The target is an acyl carrier protein from an unclassified Streptomyces, possibly one domain of a longer chain.

Target sequence: MDPIFSTVVTCLHKVLAREVPIEPETSIISDLGLDSLQMIELLLTVEDALQVELDFENMDMDCLESVDAFCRFVSTKG

The binder is an antibody Fv, with this starting sequence: VH: EVQLQESGPSLVKPSQTLSLTCSVTGDSITSQVWSWIRKFPGNKLEYMGYIRQDGSTYYHPSLKSRISITRDTSKNQYYLQLNSVTTEDTATYYCASGYGDVWGAGTTVTVSS VL: DIVLTQSPATLSVTPGDSVSLSCRASQSVMKFFHWYQQKSHESPRLLIKYASIRASGIPSRFSGSGSGTDFTLSINSVETEDFGMYFCQQDFDGPSTFGGGTKLEIK

The two are predicted to dock like this:
């Protein structure tokens, strides 16, 4: 399992406070029901876990249409 | 397919408690965030609050002293209580999923003596 | 509270026209900003989430843009079913708030 993918899944489970099945095609913004505070918490938790900086104001939100797309976006920030 | 349906009284007297139920089908009540939103006469929308997957809640500050959002996981329902209502609480009340991608049909509540 | 100001209040168009609806936030909401449609006697329907992402089942003639304080909903080639109210929403900070709405009506 890709380390970035497994870390993002762990962050999602933490923010959701439960362990749901998450697939590469799962939409962060459509399938998981995160509110804006949970979304911000997710982004900050991922930044901390992977030691990257995500530029939230300029971030293309299309990268949240799947976990796989988000993982690719995150991988460019290392 | 997720569906939401509001139920409760259509008429409530001032100073009483407004209690509404949202019945959720097609998804577990613990799988996402569920909200209450109301629309006043004149097309003004107000986001009242929500209950998260872990059961924690957020309330609009102007309502914080009189609002309660709760749920019953065995019935797959969540609830709105609004205490000490006045005529200014007359509105159409909606329950909605997460970002509001699924809404109930709404229930109109009139507060009048 | 973050105030959302929608303009124009009413927009009268002929089917086939392309239109843009504006919403301005009183302070930055980054991209935590959403658009809804509400037709007469219906519940609101989510059109655009996070400024630019079409919700499931929304036709490609709807698009959104913007970040920070200035946001636009564009409808390319308005269809008869598009007439109704349009609301913007922010959920970045403080209580989530809605704009006052833009009525899209047939000319």
């Amino acid at each position: 399992m890709d380390p970035i993918f497994s870390t993002v899944v762990t962050c999602l489970h933490k923010v959701l406070a439960r362990e749901v099945p998450i697939e590469p095609e799962t939409s962060i913004i459509s399938d998981l029901g995160l509110d804006s505070l949970q979304m911000i918490e997710l982004l900050l938790t991922v930044e901390d876990a992977l030691q990257v900086e995500l530029d939230f104001e300029n971030m293309d939100m299309d990268c949240l249409e799947s976990v796989d797309a988000f993982c690719r976006f995150v991988s460019t920030k290392g | 397919e997720v569906q939401l349906q509001e139920s409760g009284p259509s008429l409530v007297k001032p100073s009483q408690t407004l209690s509404l139920t949202c019945s959720v089908t097609g998804d577990s009540i613990t799988s996402q965030v569920w909200s209450w939103i109301r629309k006043f006469p004149g097309n003004k929308l107000e986001y009242m609050g929500y209950i998260r997957q872990d059961g924690s809640t957020y309330y609009h500050p102007s309502l914080k002293s009189r609002i309660s959002i709760t749920r019953d996981t065995s019935k797959n329902q969540y609830y709105l209580q609004l205490n000490s209502v006045t005529t200014e609480d007359t509105a159409t009340y909606y329950c909605a999923s997460g970002y509001g991608d699924v809404w109930g049909a709404g229930t109109t509540v009139t507060v009048s003596s | 509270d973050i105030v959302l100001t929608q303009s124009p209040a009413t927009l009268s168009v002929t089917p086939g026209d392309s239109v843009s609806l504006s919403c301005r936030a009183s302070q930055s909401v980054m991209k935590f900003f959403h658009w809804y449609q509400q037709k007469s006697h219906e519940s609101p329907r989510l059109l655009i989430k996070y400024a630019s992402i079409r919700a499931s089942g929304i036709p490609s003639r709807f698009s959104g843009s913007g970040s920070g304080t200035d946001f636009t909903l564009s409808i390319n080639s308005v269809e008869t079913e598009d007439f109704g109210m349009y609301f913007c929403q922010q959920d970045f900070d403080g209580p989530s708030t809605f704009g006052g709405g833009t009525k899209l009506e047939i000319k």

The target site combines loop residues, including Ile29 and Leu32 to Asp35, with helical ones, including Ser36, Met39, Ile40, Glu57 and Met61. Numbering is sequential along each chain and follows no antibody scheme. Every structure here is modeled and every binding outcome predicted, so none is a measurement. Each step mutates the best design so far, beginning with one that has no reliable docking position.

## Step 1: Light-chain F32Y

Phe32, in CDR-L1, has no contacts that can be trusted yet. What does F32Y do by adding a hydroxyl?

The mutation is computed to be unfavorable and is dropped. The binder's placement remains uncertain, so contacts offer no explanation.

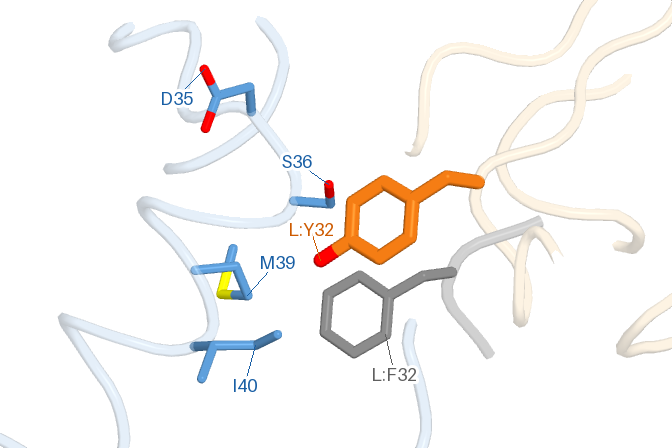
Light-chain F32Y near target Asp35, Ser36, Met39 and Ile40, with the old side chain gray, the new one orange and target residues blue. The close-ups each come from a single predicted structure, whose polar contacts are dashed; a bond that most other predictions lack is treated as absent in the text.

## Step 2: Heavy-chain R52K, light-chain Y50H

Neither Arg52 in CDR-H2 nor Tyr50 in CDR-L2 has a known partner. How do another positive side chain and a smaller ring compare?

Together they are computed to be unfavorable, and both are discarded. With docking still unresolved, neither can be singled out.

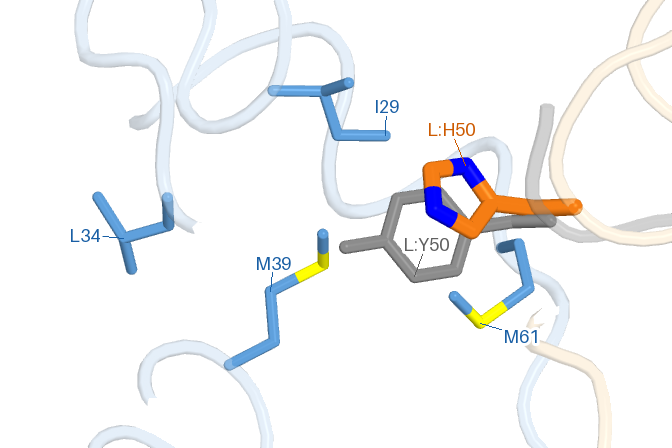
Light-chain Y50H with target Ile29, Leu34, Met39 and Met61.

## Step 3: Light-chain F32Y/Y50R

The contacts of Phe32 and Tyr50 are still undefined. What happens when one gains a hydroxyl and the other becomes positively charged?

This pair is computed to be unfavorable, so the starting design stays. No dependable complex emerges to suggest why.

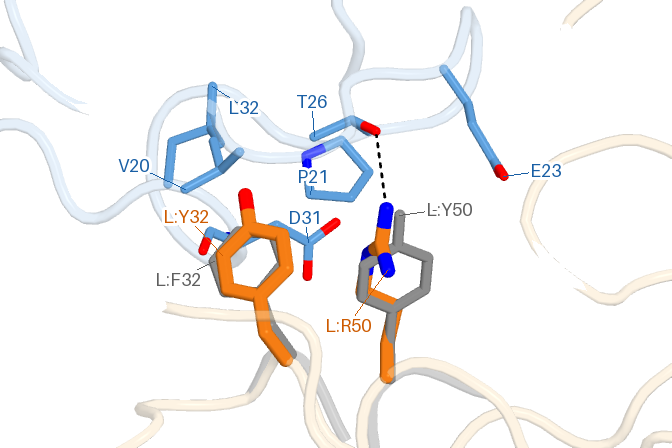
Light-chain F32Y/Y50R, with the old binder laid onto the new pose, near target Val20, Pro21, Glu23, Thr26, Asp31 and Leu32.

## Step 4: Light-chain I53L

Ile53 lies in CDR-L2, also without established contacts. Does moving the branch point of its side chain matter?

I53L is computed to be favorable and is carried forward. The binder now docks credibly, with Leu53 against target Ile29 and Met61. Leucine branches farther from the backbone, which may fit this hydrophobic patch better.

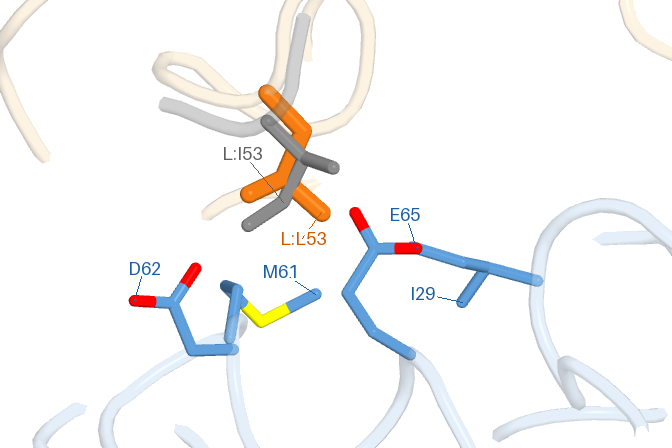
Light-chain I53L with target Ile29, Met61, Asp62 and Glu65.

## Step 5: Light-chain F32Y

In the docked design, Phe32 rests against target Ser36, Met39 and Ile40. How does tyrosine fare in this setting?

It is computed to be strongly unfavorable, and Phe32 stays. The model no longer places the binder reliably. The hydroxyl may crowd this largely nonpolar surface or be buried without a partner.

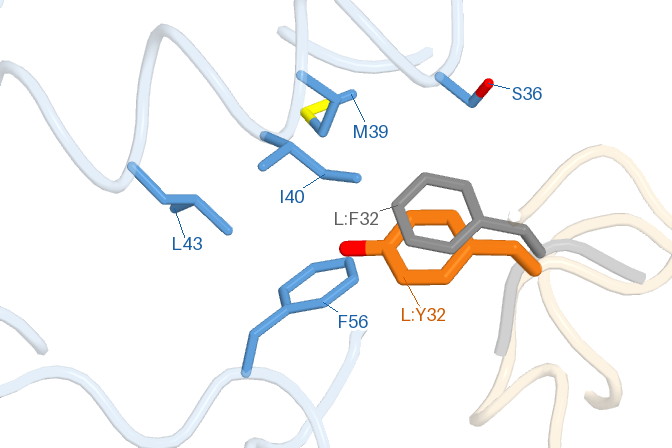
Light-chain F32Y, laid onto the earlier design's pose, with target Ser36, Met39, Ile40, Leu43 and Phe56.

## Step 6: Light-chain F32P

What if proline takes over Phe32's place against target Ser36, Met39 and Ile40?

The change is computed to be highly unfavorable and is not kept. Docking becomes uncertain again. Proline probably cannot cover the same surface, and it may also distort the loop.

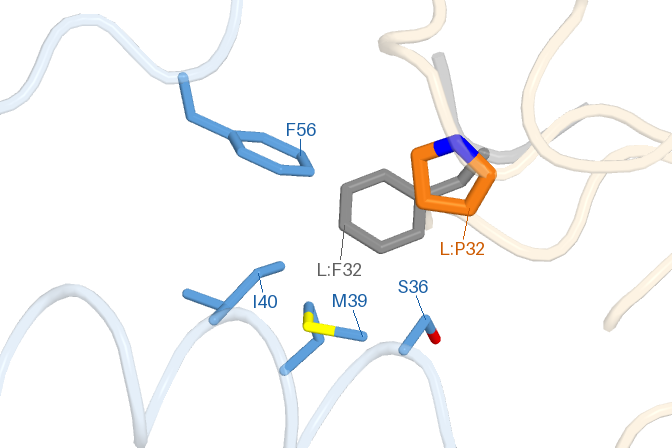
Light-chain F32P, laid onto the earlier design's pose, with target Ser36, Met39, Ile40 and Phe56.

## Step 7: Light-chain S28R/F32S

In CDR-L1, Ser28 grazes target Glu57, while Phe32 covers Ser36, Met39 and Ile40. What follows from a positive charge at the first position and a small polar residue at the second?

The combination is computed to be very unfavorable and is dropped, having no trustworthy placement. Losing the phenyl ring is a plausible cause, though Arg28 is not tested alone.

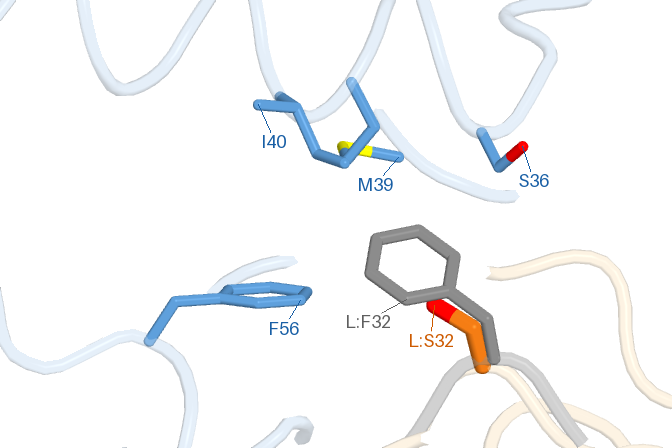
Light-chain F32S, laid onto the earlier design's pose, with target Ser36, Met39, Ile40 and Phe56.

## Step 8: Heavy-chain V33F, light-chain D93N

Val33 in CDR-H1 touches target Asp35, and Asp93 in CDR-L3 has no lasting contact. How does the design respond to a larger side chain and one less negative charge?

The pair is computed to be favorable, and both are kept. Phe33 spans target Gly33, Leu34 and Asp35, while Asn93 stays off the target. Heavy-chain Tyr99 gains a hydrogen bond to Ser36 but loses its packing on Leu34 and its bonds to the Leu34 and Asp35 backbone. Broader loop coverage may help, although the mutations' contributions are not separated.

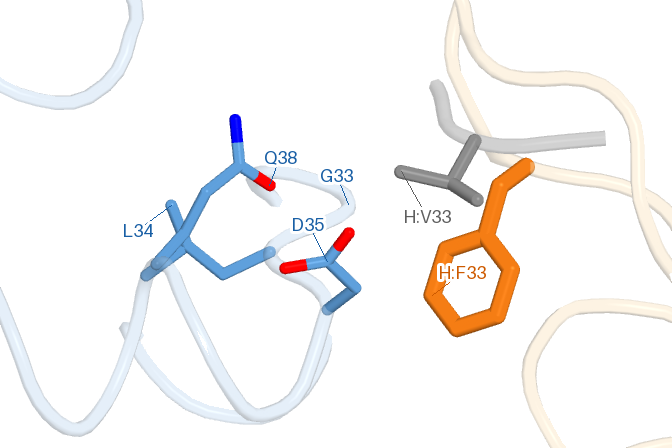
Heavy-chain V33F with target Gly33, Leu34, Asp35 and Gln38.

## Step 9: Heavy-chain F33A

Phe33 now lies along target Gly33, Leu34 and Asp35. What is the effect of trimming it to alanine?

F33A is computed to be unfavorable, so the ring stays. Ala33 makes no steady contact, and heavy-chain Tyr50 loses its hydrogen bond and packing with Asp35. New hydrogen bonds to target Arg18 and Gln38 apparently do not compensate. The ring probably both covers the loop and helps position its neighbors.

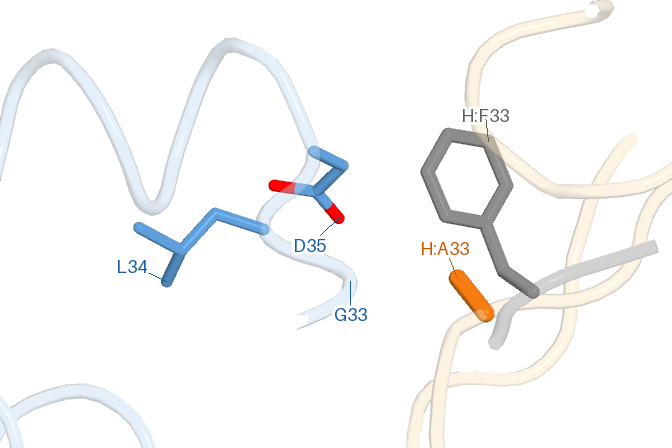
Heavy-chain F33A with target Gly33, Leu34 and Asp35.

## Step 10: Light-chain K31R/K49E

Lys31 in CDR-L1 hydrogen-bonds to the target's Met59 backbone and touches Met61. Framework Lys49 leans on target Ile29 and hydrogen-bonds to Ser30. What comes of keeping one charge and reversing the other?

These mutations are computed to be unfavorable and are discarded. Arg31 preserves the old contacts, but Glu49 loses the Ser30 bond and only brushes Ile29. That loss, along with added negative charge facing an acidic target, makes K49E the likelier cause.

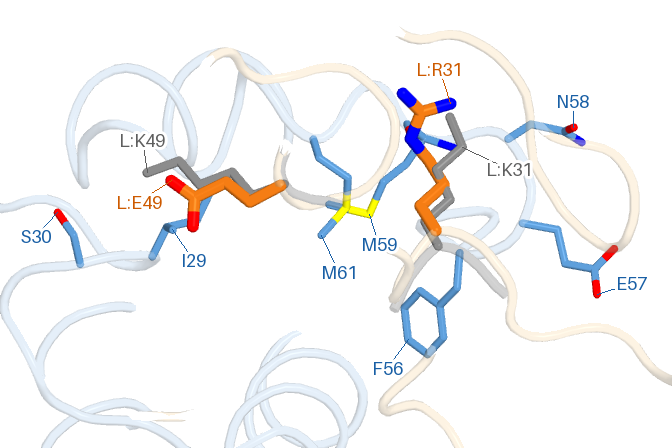
Light-chain K31R/K49E with target Ile29, Ser30, Phe56, Glu57, Asn58, Met59 and Met61.

## Step 11: Light-chain M30L/S52N

Met30 in CDR-L1 contacts target Phe56, and Ser52 in CDR-L2 has no regular partner. How do leucine and asparagine compare?

They are computed to be favorable and join the best design so far. Leu30 sits against Glu57 instead of Phe56, and Asn52 just reaches Asp60. The less flexible leucine may seat better at this edge, but neither mutation can be credited alone.

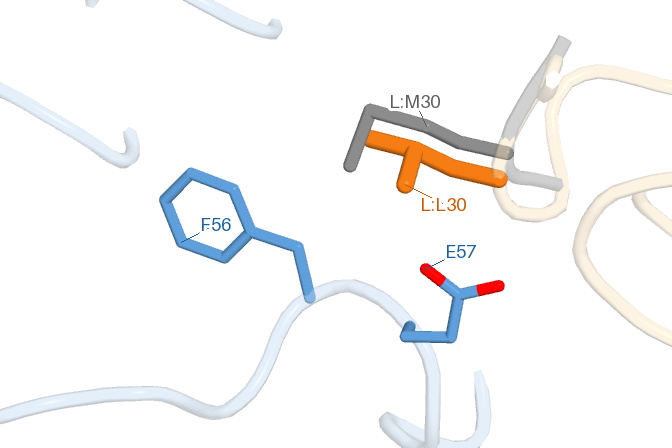
Light-chain M30L with target Phe56 and Glu57.

## Step 12: Heavy-chain Y58I

Tyr58 in CDR-H2 makes no sustained contact with the target. Does replacing it with isoleucine make a difference?

Y58I is computed to be favorable and is retained. Ile58 has no steady contact either, and heavy-chain Gln53 loses a hydrogen bond to the target's Gly33 backbone. The contacts do not explain this gain.

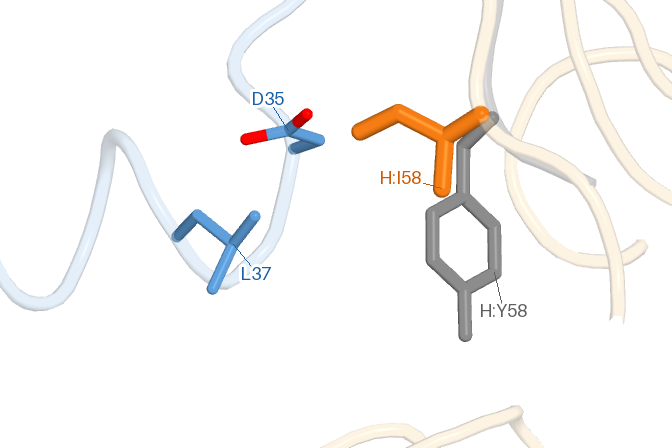
Heavy-chain Y58I with target Asp35 and Leu37.

## Step 13: Heavy-chain I29V/S56D

Neither Ile29 in CDR-H1 nor Ser56 in CDR-H2 engages the target consistently. What results from shortening one and charging the other?

The pair is computed to be roughly neutral and is not adopted. Val29 and Asp56 also lack steady contacts, which probably explains the tolerance.

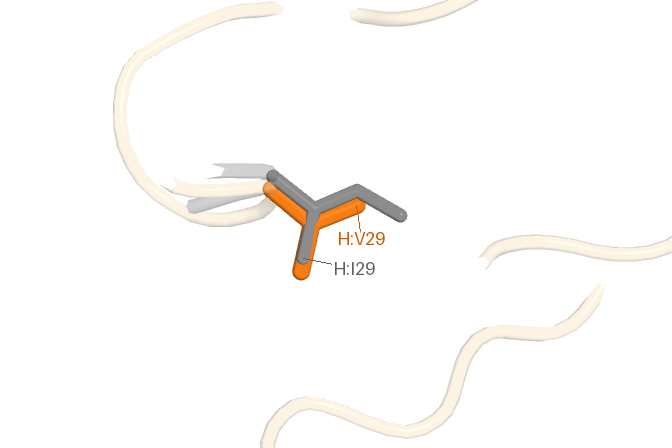
Heavy-chain I29V, with no target residue close enough to draw.

## Step 14: Heavy-chain S56D, light-chain F92I

Ser56 has no stable target contact, while Phe92 in CDR-L3 rests on target Ile40. How do aspartate and isoleucine fare in their places?

The effect is computed to be about neutral, leaving the best design so far unchanged. Asp56 remains unengaged. Ile92 gives up the Ile40 packing, but its backbone hydrogen-bonds to Ser36, perhaps an even trade.

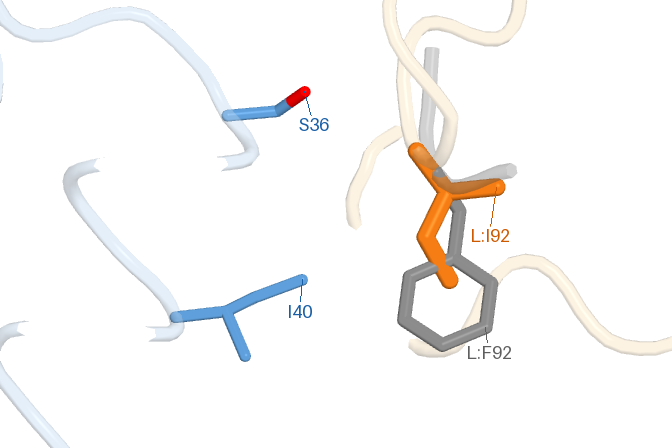
Light-chain F92I with target Ser36 and Ile40.

## Step 15: Light-chain L30F/F32E

Leu30 touches target Glu57, and Phe32 lies over Ser36, Met39 and Ile40. What happens with a ring at position 30 and an acid at position 32?

The result is computed to be sharply unfavorable, and both are dropped. The binder loses its defined placement. A carboxylate probably suits Met39 and Ile40 poorly, though Phe30 may contribute too.

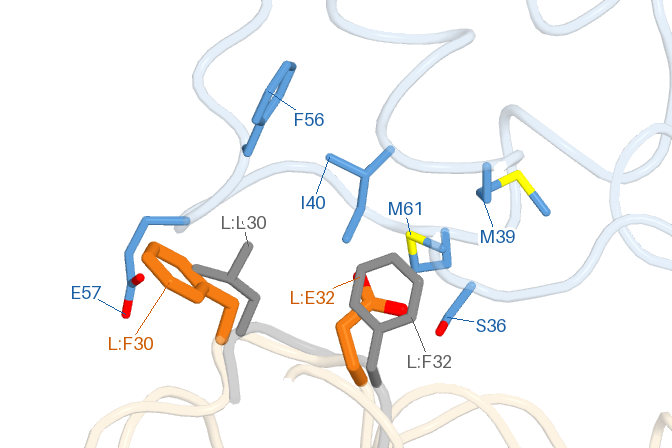
Light-chain L30F/F32E, laid onto the earlier design's pose, with target Ser36, Met39, Ile40, Phe56, Glu57 and Met61.

## Step 16: Heavy-chain R52M/Y99H

Arg52 forms a salt bridge with target Asp35. Tyr99 in CDR-H3 packs against Asp35 and Ser36, hydrogen-bonding to the latter's side chain and backbone. What do methionine and histidine do here?

This pair is computed to be strongly unfavorable and is set aside. Met52 touches Asp35 and Gln38 but cannot pair charges, and His99 bonds to the Leu34 backbone instead of Ser36. Losing both polar anchors likely outweighs the new bonds from heavy-chain Gln53 to the target's Leu32 and Gly33 backbone.

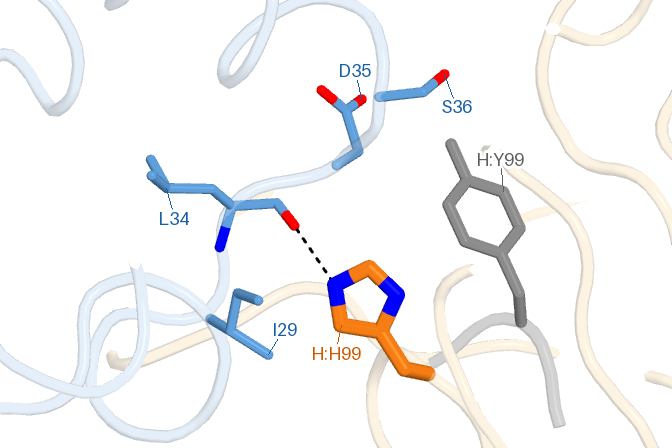
Heavy-chain Y99H with target Ile29, Leu34, Asp35 and Ser36.

## Step 17: Heavy-chain Q53A, light-chain F32Y

Gln53 in CDR-H2 lies against target Gly33, and Phe32 against Ser36, Met39 and Ile40. How does shortening one while adding a hydroxyl to the other turn out?

It is computed to be unfavorable by a wide margin, so neither is kept. Ala53 leaves Gly33 and only skims Arg18. Tyr32 touches the same residues as Phe32, so its contacts reveal no defect. Step 5 suggests a cost from the hydroxyl, but Q53A may share the blame.

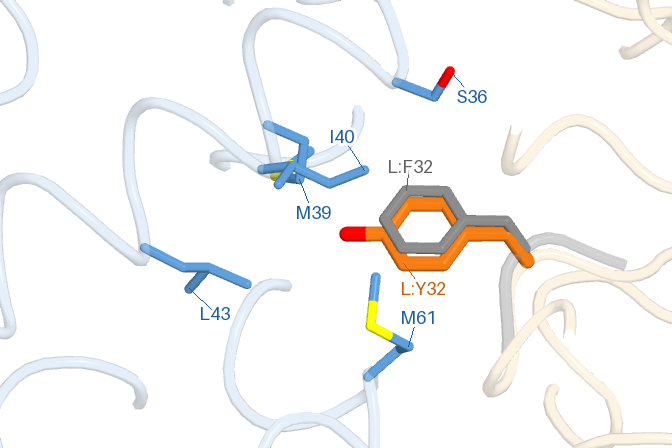
Light-chain F32Y with target Ser36, Met39, Ile40, Leu43 and Met61.

## Step 18: Heavy-chain F33I/Y99Q

Phe33 covers target Leu34 and Asp35, while Tyr99 packs against Asp35 and Ser36 and hydrogen-bonds to Ser36. What is the effect of replacing both rings?

The exchange is computed to be unfavorable and is dropped. Ile33 reaches only Asp35, and Gln99 bonds to the target's Ile29 backbone instead of Ser36. Heavy-chain Gln53 again gains bonds to the Leu32 and Gly33 backbone, apparently too little to replace the lost contacts.

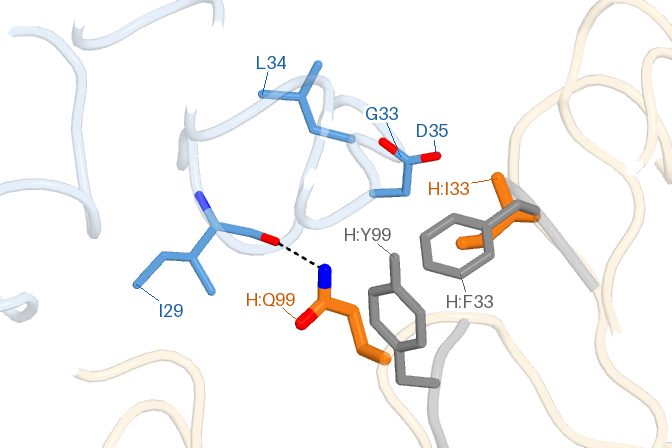
Heavy-chain F33I/Y99Q, with the old binder laid onto the new pose, near target Ile29, Gly33, Leu34 and Asp35.

## What this target wants

The best design overall comes from step 12 and carries heavy-chain V33F/Y58I and light-chain M30L/S52N/I53L/D93N. It is computed to be far more favorable than the start, with moderate confidence in its interface.

Final sequence: VH: EVQLQESGPSLVKPSQTLSLTCSVTGDSITSQFWSWIRKFPGNKLEYMGYIRQDGSTIYHPSLKSRISITRDTSKNQYYLQLNSVTTEDTATYYCASGYGDVWGAGTTVTVSS VL: DIVLTQSPATLSVTPGDSVSLSCRASQSVLKFFHWYQQKSHESPRLLIKYANLRASGIPSRFSGSGSGTDFTLSINSVETEDFGMYFCQQDFNGPSTFGGGTKLEIK

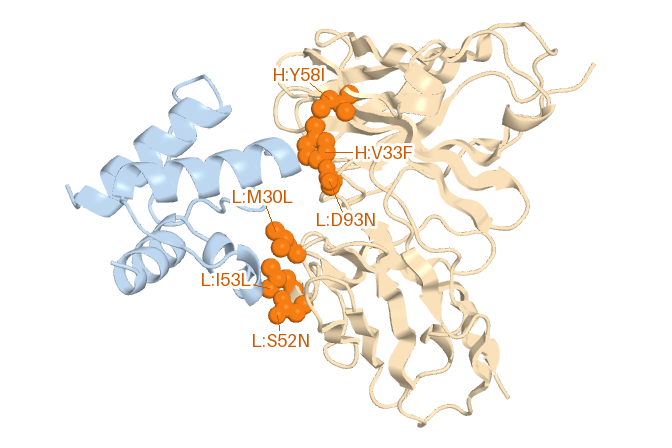
The whole final complex, with the target pale blue, the binder pale orange and side chains that differ from the start as orange spheres.

Around target Asp35 and Ser36, the predictions favor heavy-chain rings and polar partners: Phe33 over Leu34 and Asp35, positive Arg52 and hydrogen-bonding Tyr50 at Asp35, and Tyr99 at Ser36. The evidence for Arg52 and Tyr99 comes from paired mutations.

On the hydrophobic surfaces, they favor nonpolar light-chain residues, especially Phe32 against Met39 and Ile40, and Leu53 by Met61. Light-chain Tyr50 covers target Ile29 and Met61, while Leu30 meets Glu57 and Lys31 bonds to the Met59 backbone. Light-chain position 92 appears to accept either phenylalanine or isoleucine.

Above all, the predictions argue against replacing light-chain Phe32, even with tyrosine. They also disfavor shrinking heavy-chain Phe33, giving up the polar contacts to Asp35 and Ser36 and, less certainly, placing an acid at light-chain position 49.